# Recognizing a hydrophobic patch with an acidic rim

A surface that sets greasy side chains beside charged ones poses a double problem: a partner must cover the hydrocarbon without stranding the charges away from water. The target here, a response regulator receiver protein from Ktedonobacteraceae, presents such a surface to a 68-residue minibinder. All structures and outcomes described are computed predictions, and none has been tested by experiment.

Target sequence: MWNSNLFSREEHPTTQTILVVEDNSCIGMLLVEVIHEETPYKAILVTDGKQALQLTRSLTPDLFLLDYHLPFMSGLELYDSLHAMKKFSETPALFMSANIPIRELEKRHVCFINKPFELDDMINTIEGLLSRAVVAVTV

Starting binder: MDEEEERRRADFEFMMKLFKRLLEKRGKRFYERMRSGNDPELDYDAIEGFLRLVDGFLDFFRAYLRRR

A model of the two together, with the target as the first chain:
Amino acid sequence: MWNSNLFSREEHPTTQTILVVEDNSCIGMLLVEVIHEETPYKAILVTDGKQALQLTRSLTPDLFLLDYHLPFMSGLELYDSLHAMKKFSETPALFMSANIPIRELEKRHVCFINKPFELDDMINTIEGLLSRAVVAVTV
Amino acid sequence: MDEEEERRRADFEFMMKLFKRLLEKRGKRFYERMRSGNDPELDYDAIEGFLRLVDGFLDFFRAYLRRR
Repeated sequence: MWNSNLFSREEHPTTQTILVVEDNSCIGMLLVEVIHEETPYKAILVTDGKQALQLTRSLTPDLFLLDYHLPFMSGLELYDSLHAMKKFSETPALFMSANIPIRELEKRHVCFINKPFELDDMINTIEGLLSRAVVAVTV
Repeated sequence: MDEEEERRRADFEFMMKLFKRLLEKRGKRFYERMRSGNDPELDYDAIEGFLRLVDGFLDFFRAYLRRR
């Protein structure tokens, strides 16, 4: 039990985790490698929405990085299913795709990047989303 | 061109951007270690990561070419 000098109450050993949902496994693996190379975050790849829903039973990602076009369900359907869960109701998401239905994403106030885009823009957006989540939790 | 072909082309371009970025960073690091010649105190994880990247790209490219 810590004594009266608790100025060292900052205990943040946990690396923030990004769940990447991308059905093209080559793109997904390259994306994971870029995140690991250029950010302090951990990335985990799944290739469809069913795997994402199953994995989130035991994993609590800090950010969902979603392709809009997924097999069997859209990325938007996956987002809605995740955000219906209490533990993810405040979890940020970033959509990346070509031909994104911008109005559906704007209705949900969800970040998106339309392909093609610069990788620096993606990285900056990810860092911004994760920084906002950390600040919200601290208050 | 239909929306699915446009999507496939955008995905290919995105994949090439990712690969180029990784190749530049890891390849430069790998090359500089090999060029030093002193003791490649081999960063086996970095070397293995680079080789896996090259293998993945070659497998994808072979599959892409076969679809002709």

The target's patch comprises C26, I27, L30, L31, V34 and L119. It is bordered by the acidic E33, E37, E38 and D120, and by a loop running from K115 to E118. The binder lays F14, M15, L18, F19 and L22 of its first helix across the patch, while F60 of its second helix touches target C26.

Each variant is built on and compared with the working design, the best binder so far, which is initially the starting sequence. All changes are in the binder.

## The face of the first helix

With D11E+L18M, predicted binding worsens. Binder M18 keeps the leucine's contacts in the middle of the patch and adds target I27, but E11 loses the salt bridge that aspartate makes with target K115. The longer acid may be poorly placed, although the effects of the two changes cannot be separated here.

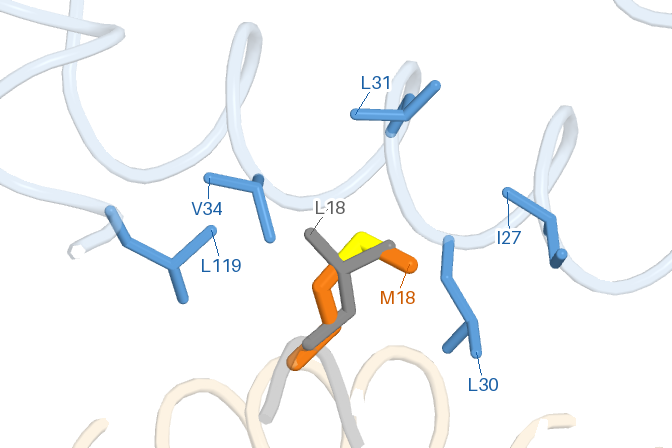
L18M among target I27, L30, L31, V34 and L119, with the old side chain gray, the new one orange and the target's residues blue. Only one of the repeated predictions is pictured each time, with dashes for its possible hydrogen bonds; the text follows the consensus of the predictions, so the two can differ.

The variant M15I+F19R is predicted to underperform the working design. Binder I15 retains target C26 and I27 and adds L30, against which R19 also rests. Contact is preserved, so the cost may lie in putting a charge beside a leucine, or a β-branched residue in a helix.

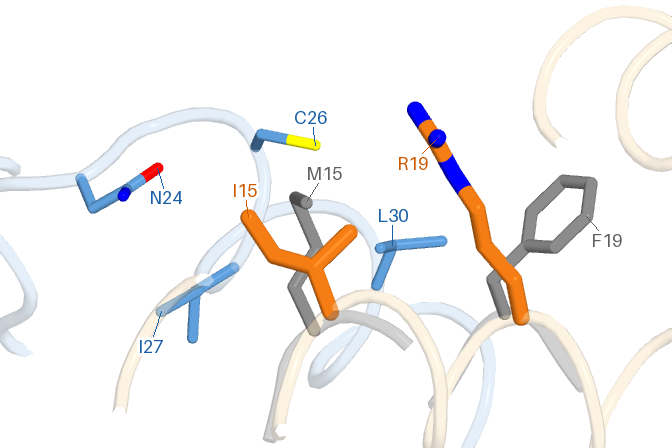
M15I and F19R beside target N24, C26, I27 and L30.

When E6M+R7F+F19Y is modeled, the complex is destabilized. Binder R7 lies against target H69, whereas F7 finds no lasting partner. Position 6 only grazes the target before and after, and Y19 stays on target L30. Exchanging charged residues for largely unpaired hydrophobic ones is a plausible liability.

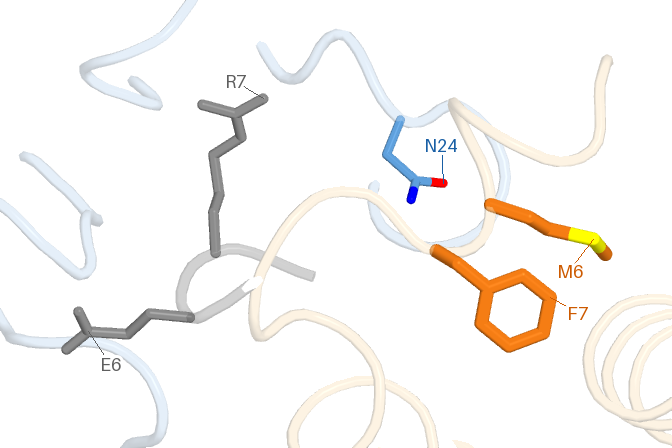
R7F and E6M with target N24, the old binder laid onto the new pose.

Predicted binding holds steady with D11Y+R21Q+F60Y, which is not adopted. The binder gives up its salt bridges from D11 to target K115 and from R21 to target E38 and D120, and Y60 leaves target C26. In a shifted pose, Y11 hydrogen-bonds to target N24, Q21 bonds to the backbone of target L119, and binder K25 pairs with target D120. These new polar contacts may offset the losses.

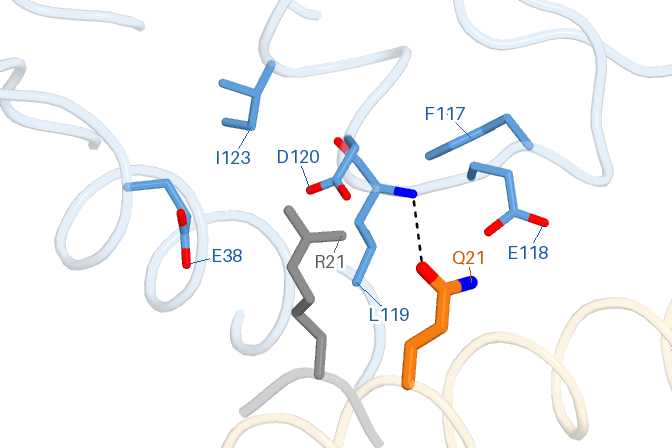
R21Q near target E38, L119 and D120.

## The second helix and the target loop

The variant G56W+Y64Q is expected to outperform the working design. On the second helix, G56 has no side chain to offer, but tryptophan reaches target C26 and L30. Position 64 makes no persistent contact in either form. The indole's added cover of the patch is the likelier cause, and both changes are carried forward.

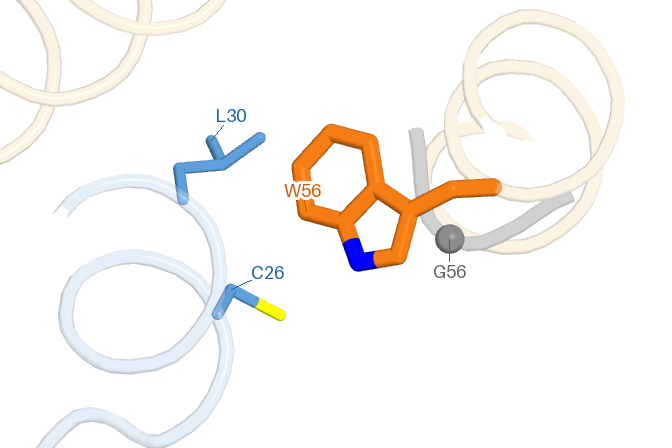
G56W beside target C26 and L30.

Modeling F14L+R33F gives a more stable complex, and both changes are kept. Binder L14 gives up the phenylalanine's contacts with target I27 and L119 and sits along the loop at K115, P116 and F117. Binder E13 and K17 also come against target P116. The smaller residue may let the helix settle on the loop, though F33, which has no regular target partner, could contribute indirectly.

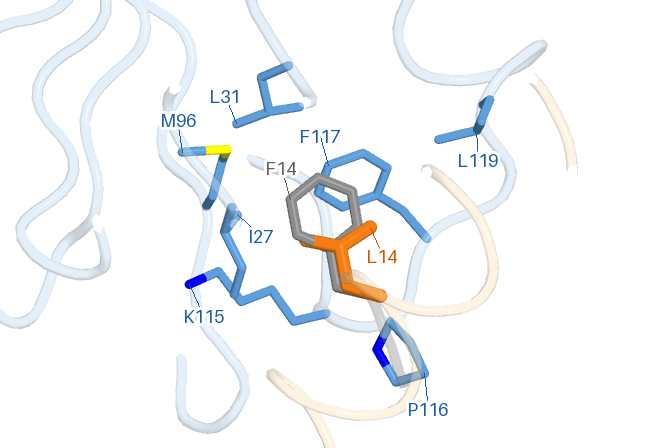
F14L with target I27, K115, P116, F117 and L119.

## The center of the patch and its flanks

For A10K+L18M, predicted binding is unchanged, and the working design stands. Binder A10 touches only target K115, while lysine adds P116 and A98, with a hydrogen bond to the latter's backbone. M18 again reaches target I27. Elsewhere, binder K17 leaves target P116 and R21 fits less closely against target E38, so gains and losses may cancel.

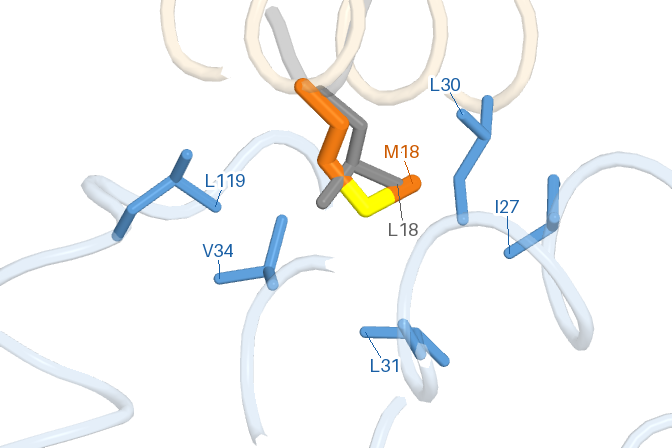
L18M with target I27, L30, L31, V34 and L119.

The variant A10L+L22N+R29K falls short of the working design in prediction. L10 moves onto target A98 and P116. N22 hydrogen-bonds to the backbone of target L30 but abandons the leucine's contacts with E33, V34 and E37, and K29 lacks the arginine's bridge to target E37. Binder L18 also loses target V34, suggesting that this end of the patch is less well covered.

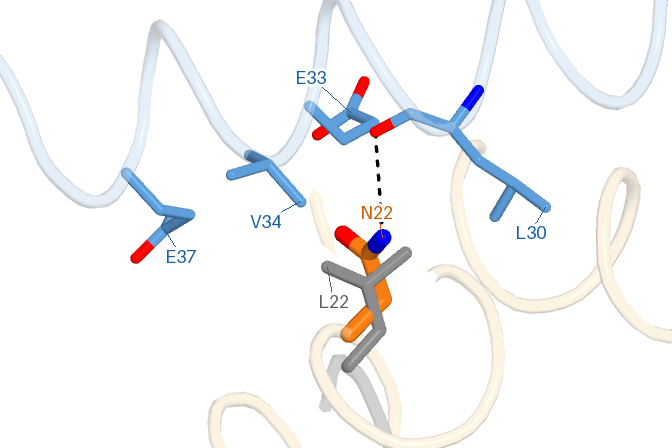
L22N near target L30, E33, V34 and E37.

When L18M+Y31G is modeled, the complex is essentially unaffected, and neither change is kept. Methionine adds target I27 and binder M15 gains target L30, while binder position 31 stays off the interface. Either the extra packing is worth little, or glycine's low helix propensity cancels it.

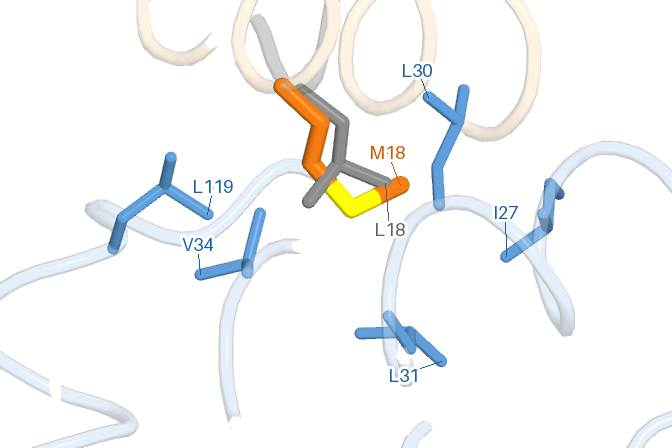
L18M amid target I27, L30, L31, V34 and L119.

Predicted binding stays level with A10I+F60Y, leaving the working design in place. Isoleucine extends from target K115 to A98 and P116, and Y60 sits more firmly on target C26, but binder R29 loses its salt bridge with target E37. More contact at these margins brings no evident net gain.

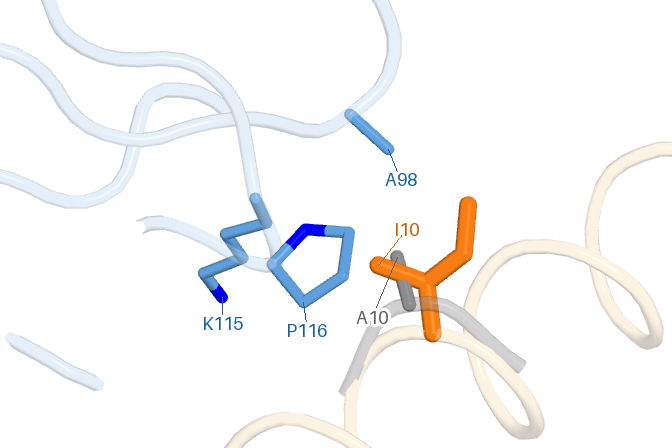
A10I beside target A98, K115 and P116.

The variant L18M+G49E+F57L is predicted to surpass the working design, and replaces it. M18 adds target I27, binder M15 gains target C26 and L30, and binder F19 gains C26 too. On the second helix, position 57 has no settled target contact, and E49 lies near the like charge of target E37.

Since earlier variants with L18M show no gain, the contacts do not fully explain this one. Replacing glycine may firm up the second helix and complement the fuller packing.

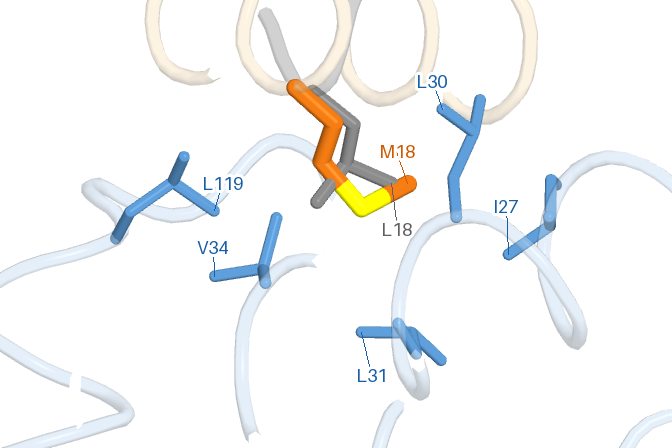
L18M against target I27, L30, L31, V34 and L119.

## The loop edge, the acidic rim and nearby packing

Modeling A10K+L53F destabilizes the complex. K10 again bonds to the backbone of target A98, and position 53 has no sustained target contact before or after. Binder F19 loses target C26 and W56 loses target E33, hinting that the bulkier F53 may disturb its neighbors.

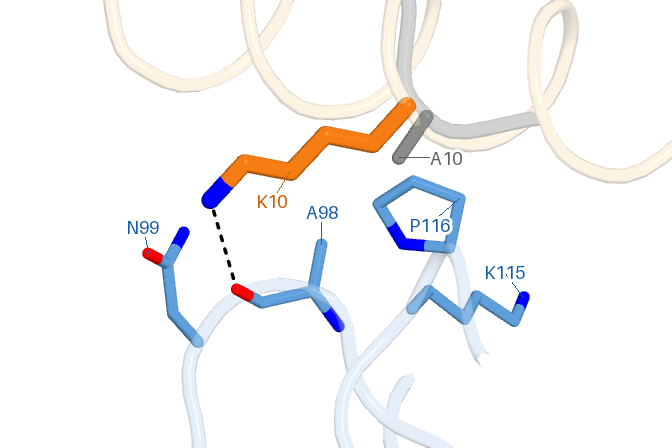
A10K near target A98, N99, K115 and P116, the old binder laid onto the new pose.

With A10K+R26A, predicted binding weakens. The lysine makes its usual hydrogen bond, but alanine removes the salt bridges from binder R26 to target E33 and E37, and binder F19 leaves target C26 and L30. Lost charge pairing on the rim is a likely contributor.

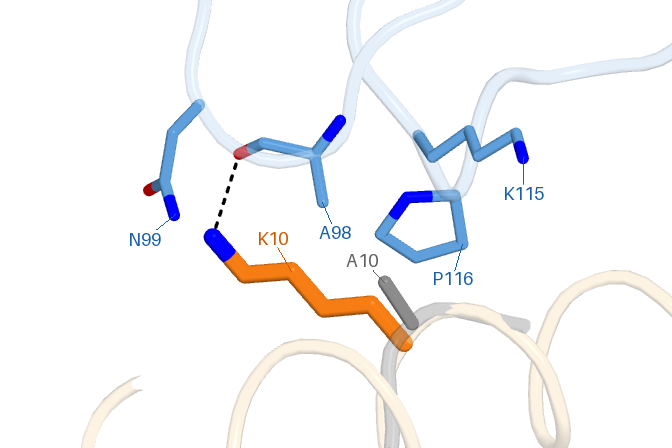
A10K with target A98, N99, K115 and P116.

The variant M15L+L53F+R62E is expected to underperform the working design by a wide margin. L15 touches target C26, I27 and L30 just as methionine does, and positions 53 and 62 remain without steady partners. Binder F19 and W56 again lose target C26 and E33, respectively, but these modest differences hardly explain so large a drop.

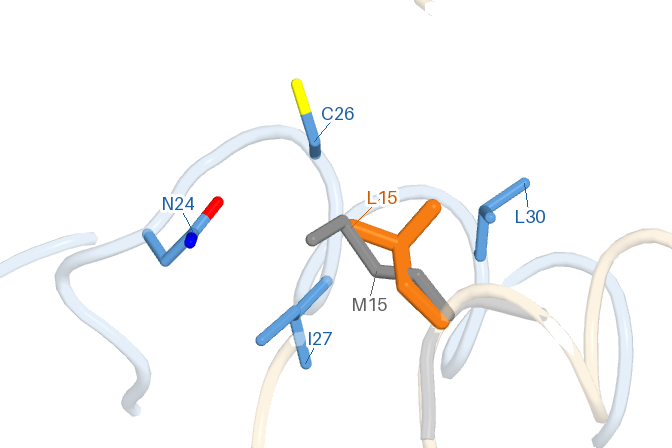
M15L beside target N24, C26, I27 and L30.

When R26T+G37N is modeled, the complex is strongly destabilized. Threonine only brushes target E37, the arginine's salt bridges vanish, and binder E49 now lies near target E33 as well. As with R26A, uncompensated negative charge is a reasonable explanation. Binder G37 sits in a loop off the interface, where its replacement could add strain.

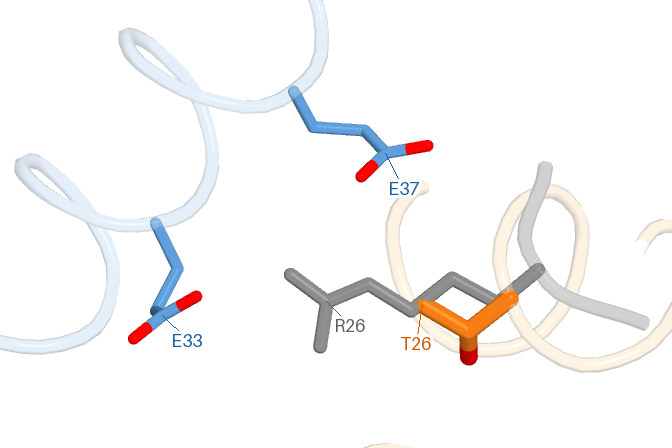
R26T facing target E33 and E37.

## Side-chain shape across the patch

Predicted binding declines with M18L+W56F. Returning to leucine gives up target I27, while F56 keeps target C26, M29 and L30 but lacks the indole's reach to E33. Both changes reduce coverage, and either could be responsible.

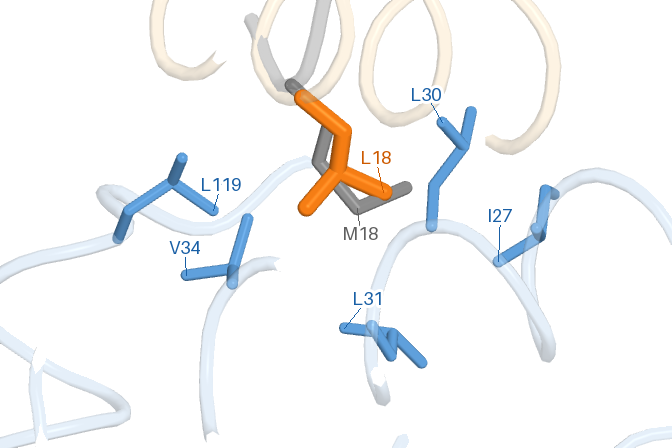
M18L among target I27, L30, L31, V34 and L119.

The variant A10K+L53F+R62E falls far below the working design in prediction. K10 bonds to target A98 as before, and binder F19 loses target C26. The milder setback with A10K+L53F implicates R62E, even though position 62 makes no lasting target contact. The charge reversal may unsettle the binder's fold or add long-range repulsion from the acidic target.

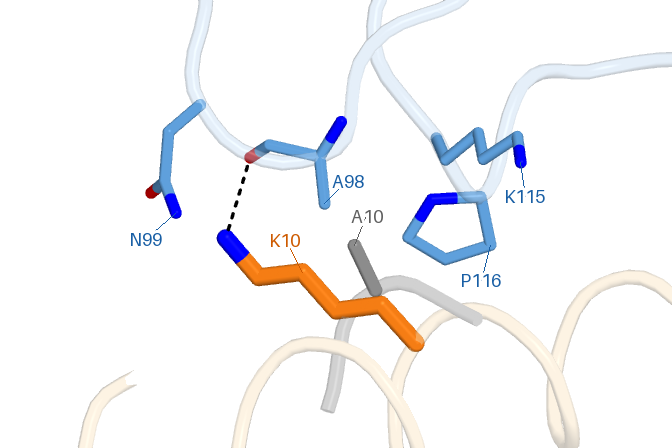
A10K alongside target A98, N99, K115 and P116.

Modeling E6N+L14Y gives a much less stable complex. N6 loses only a glancing contact with target N99. Y14 keeps target F117 but turns from K115 and P116 toward L31 and L119, while binder E13 loses target P116 and F60 loses target C26. Together with F14L, this suggests that an aromatic ring here suits the loop less well than leucine.

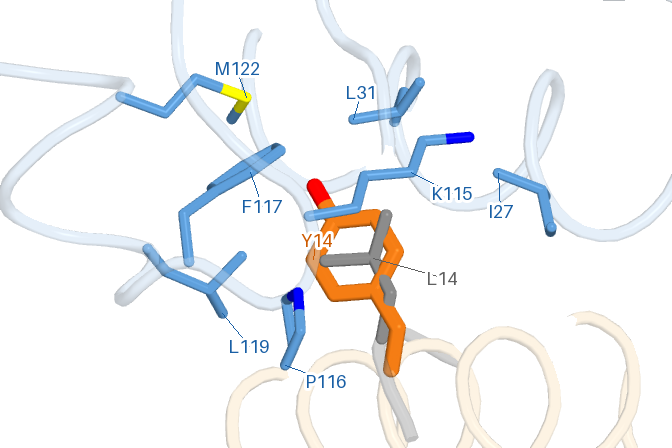
L14Y with target L31, K115, P116, F117 and L119.

With A10K+M15L+L53F, predicted binding worsens sharply. The contacts resemble those of A10K+L53F, with K10 on target A98, F53 unengaged and L15 still on target C26, I27 and L30. Only M15L distinguishes the two variants, so it accounts for the deeper loss in this setting. Branched leucine may fit the same neighbors less comfortably than flexible methionine.

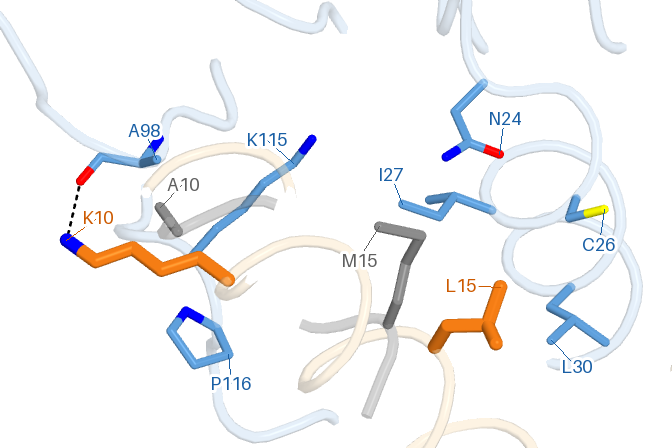
M15L and A10K with target C26, I27, L30, A98, K115 and P116.

## What the site asks of a binder

The best design overall carries F14L+L18M+R33F+G49E+G56W+F57L+Y64Q. It is predicted to bind far better than the start, and its interface is modeled with confidence.

Final binder: MDEEEERRRADFELMMKMFKRLLEKRGKRFYEFMRSGNDPELDYDAIEEFLRLVDWLLDFFRAQLRRR

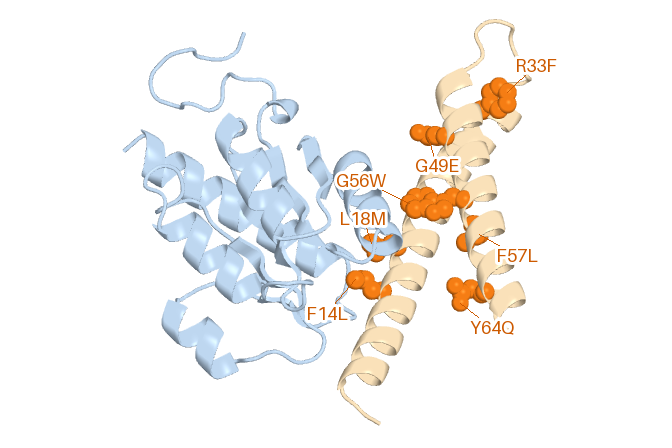
The whole final complex, with the target pale blue, the binder pale orange and the side chains that differ from the start as orange spheres.

The predictions favor flexible hydrophobic side chains at the center, with binder M15 over target C26, I27 and L30, and M18 spanning I27, L30, L31, V34 and L119. Binder F19 and L22 extend this cover, W56 adds a broad ring from the second helix, and the compact L14 rests on the target's K115 to F117 loop. Because L14, M18 and W56 each arrive with other changes, their individual shares remain uncertain.

Around the patch, the favored design matches charges. Binder R21 and K25 pair with target E38, R21 also with D120, R26 with E33 and E37, and R29 with E37. Both variants that remove R26 fare worse, whereas R21 is replaced without net loss in a shifted pose. At the loop, binder D11 pairs with target K115 and binder K17 with target E118.

The predictions argue against branched side chains at binder position 15, aromatic ones at 14 and short ones at 26, and more tentatively against polar replacements at 19 and 22. Enlarging A10 adds contacts without evident benefit. Off the interface, they favor keeping L53 and R62, since a residue need not touch the target to influence the modeled complex.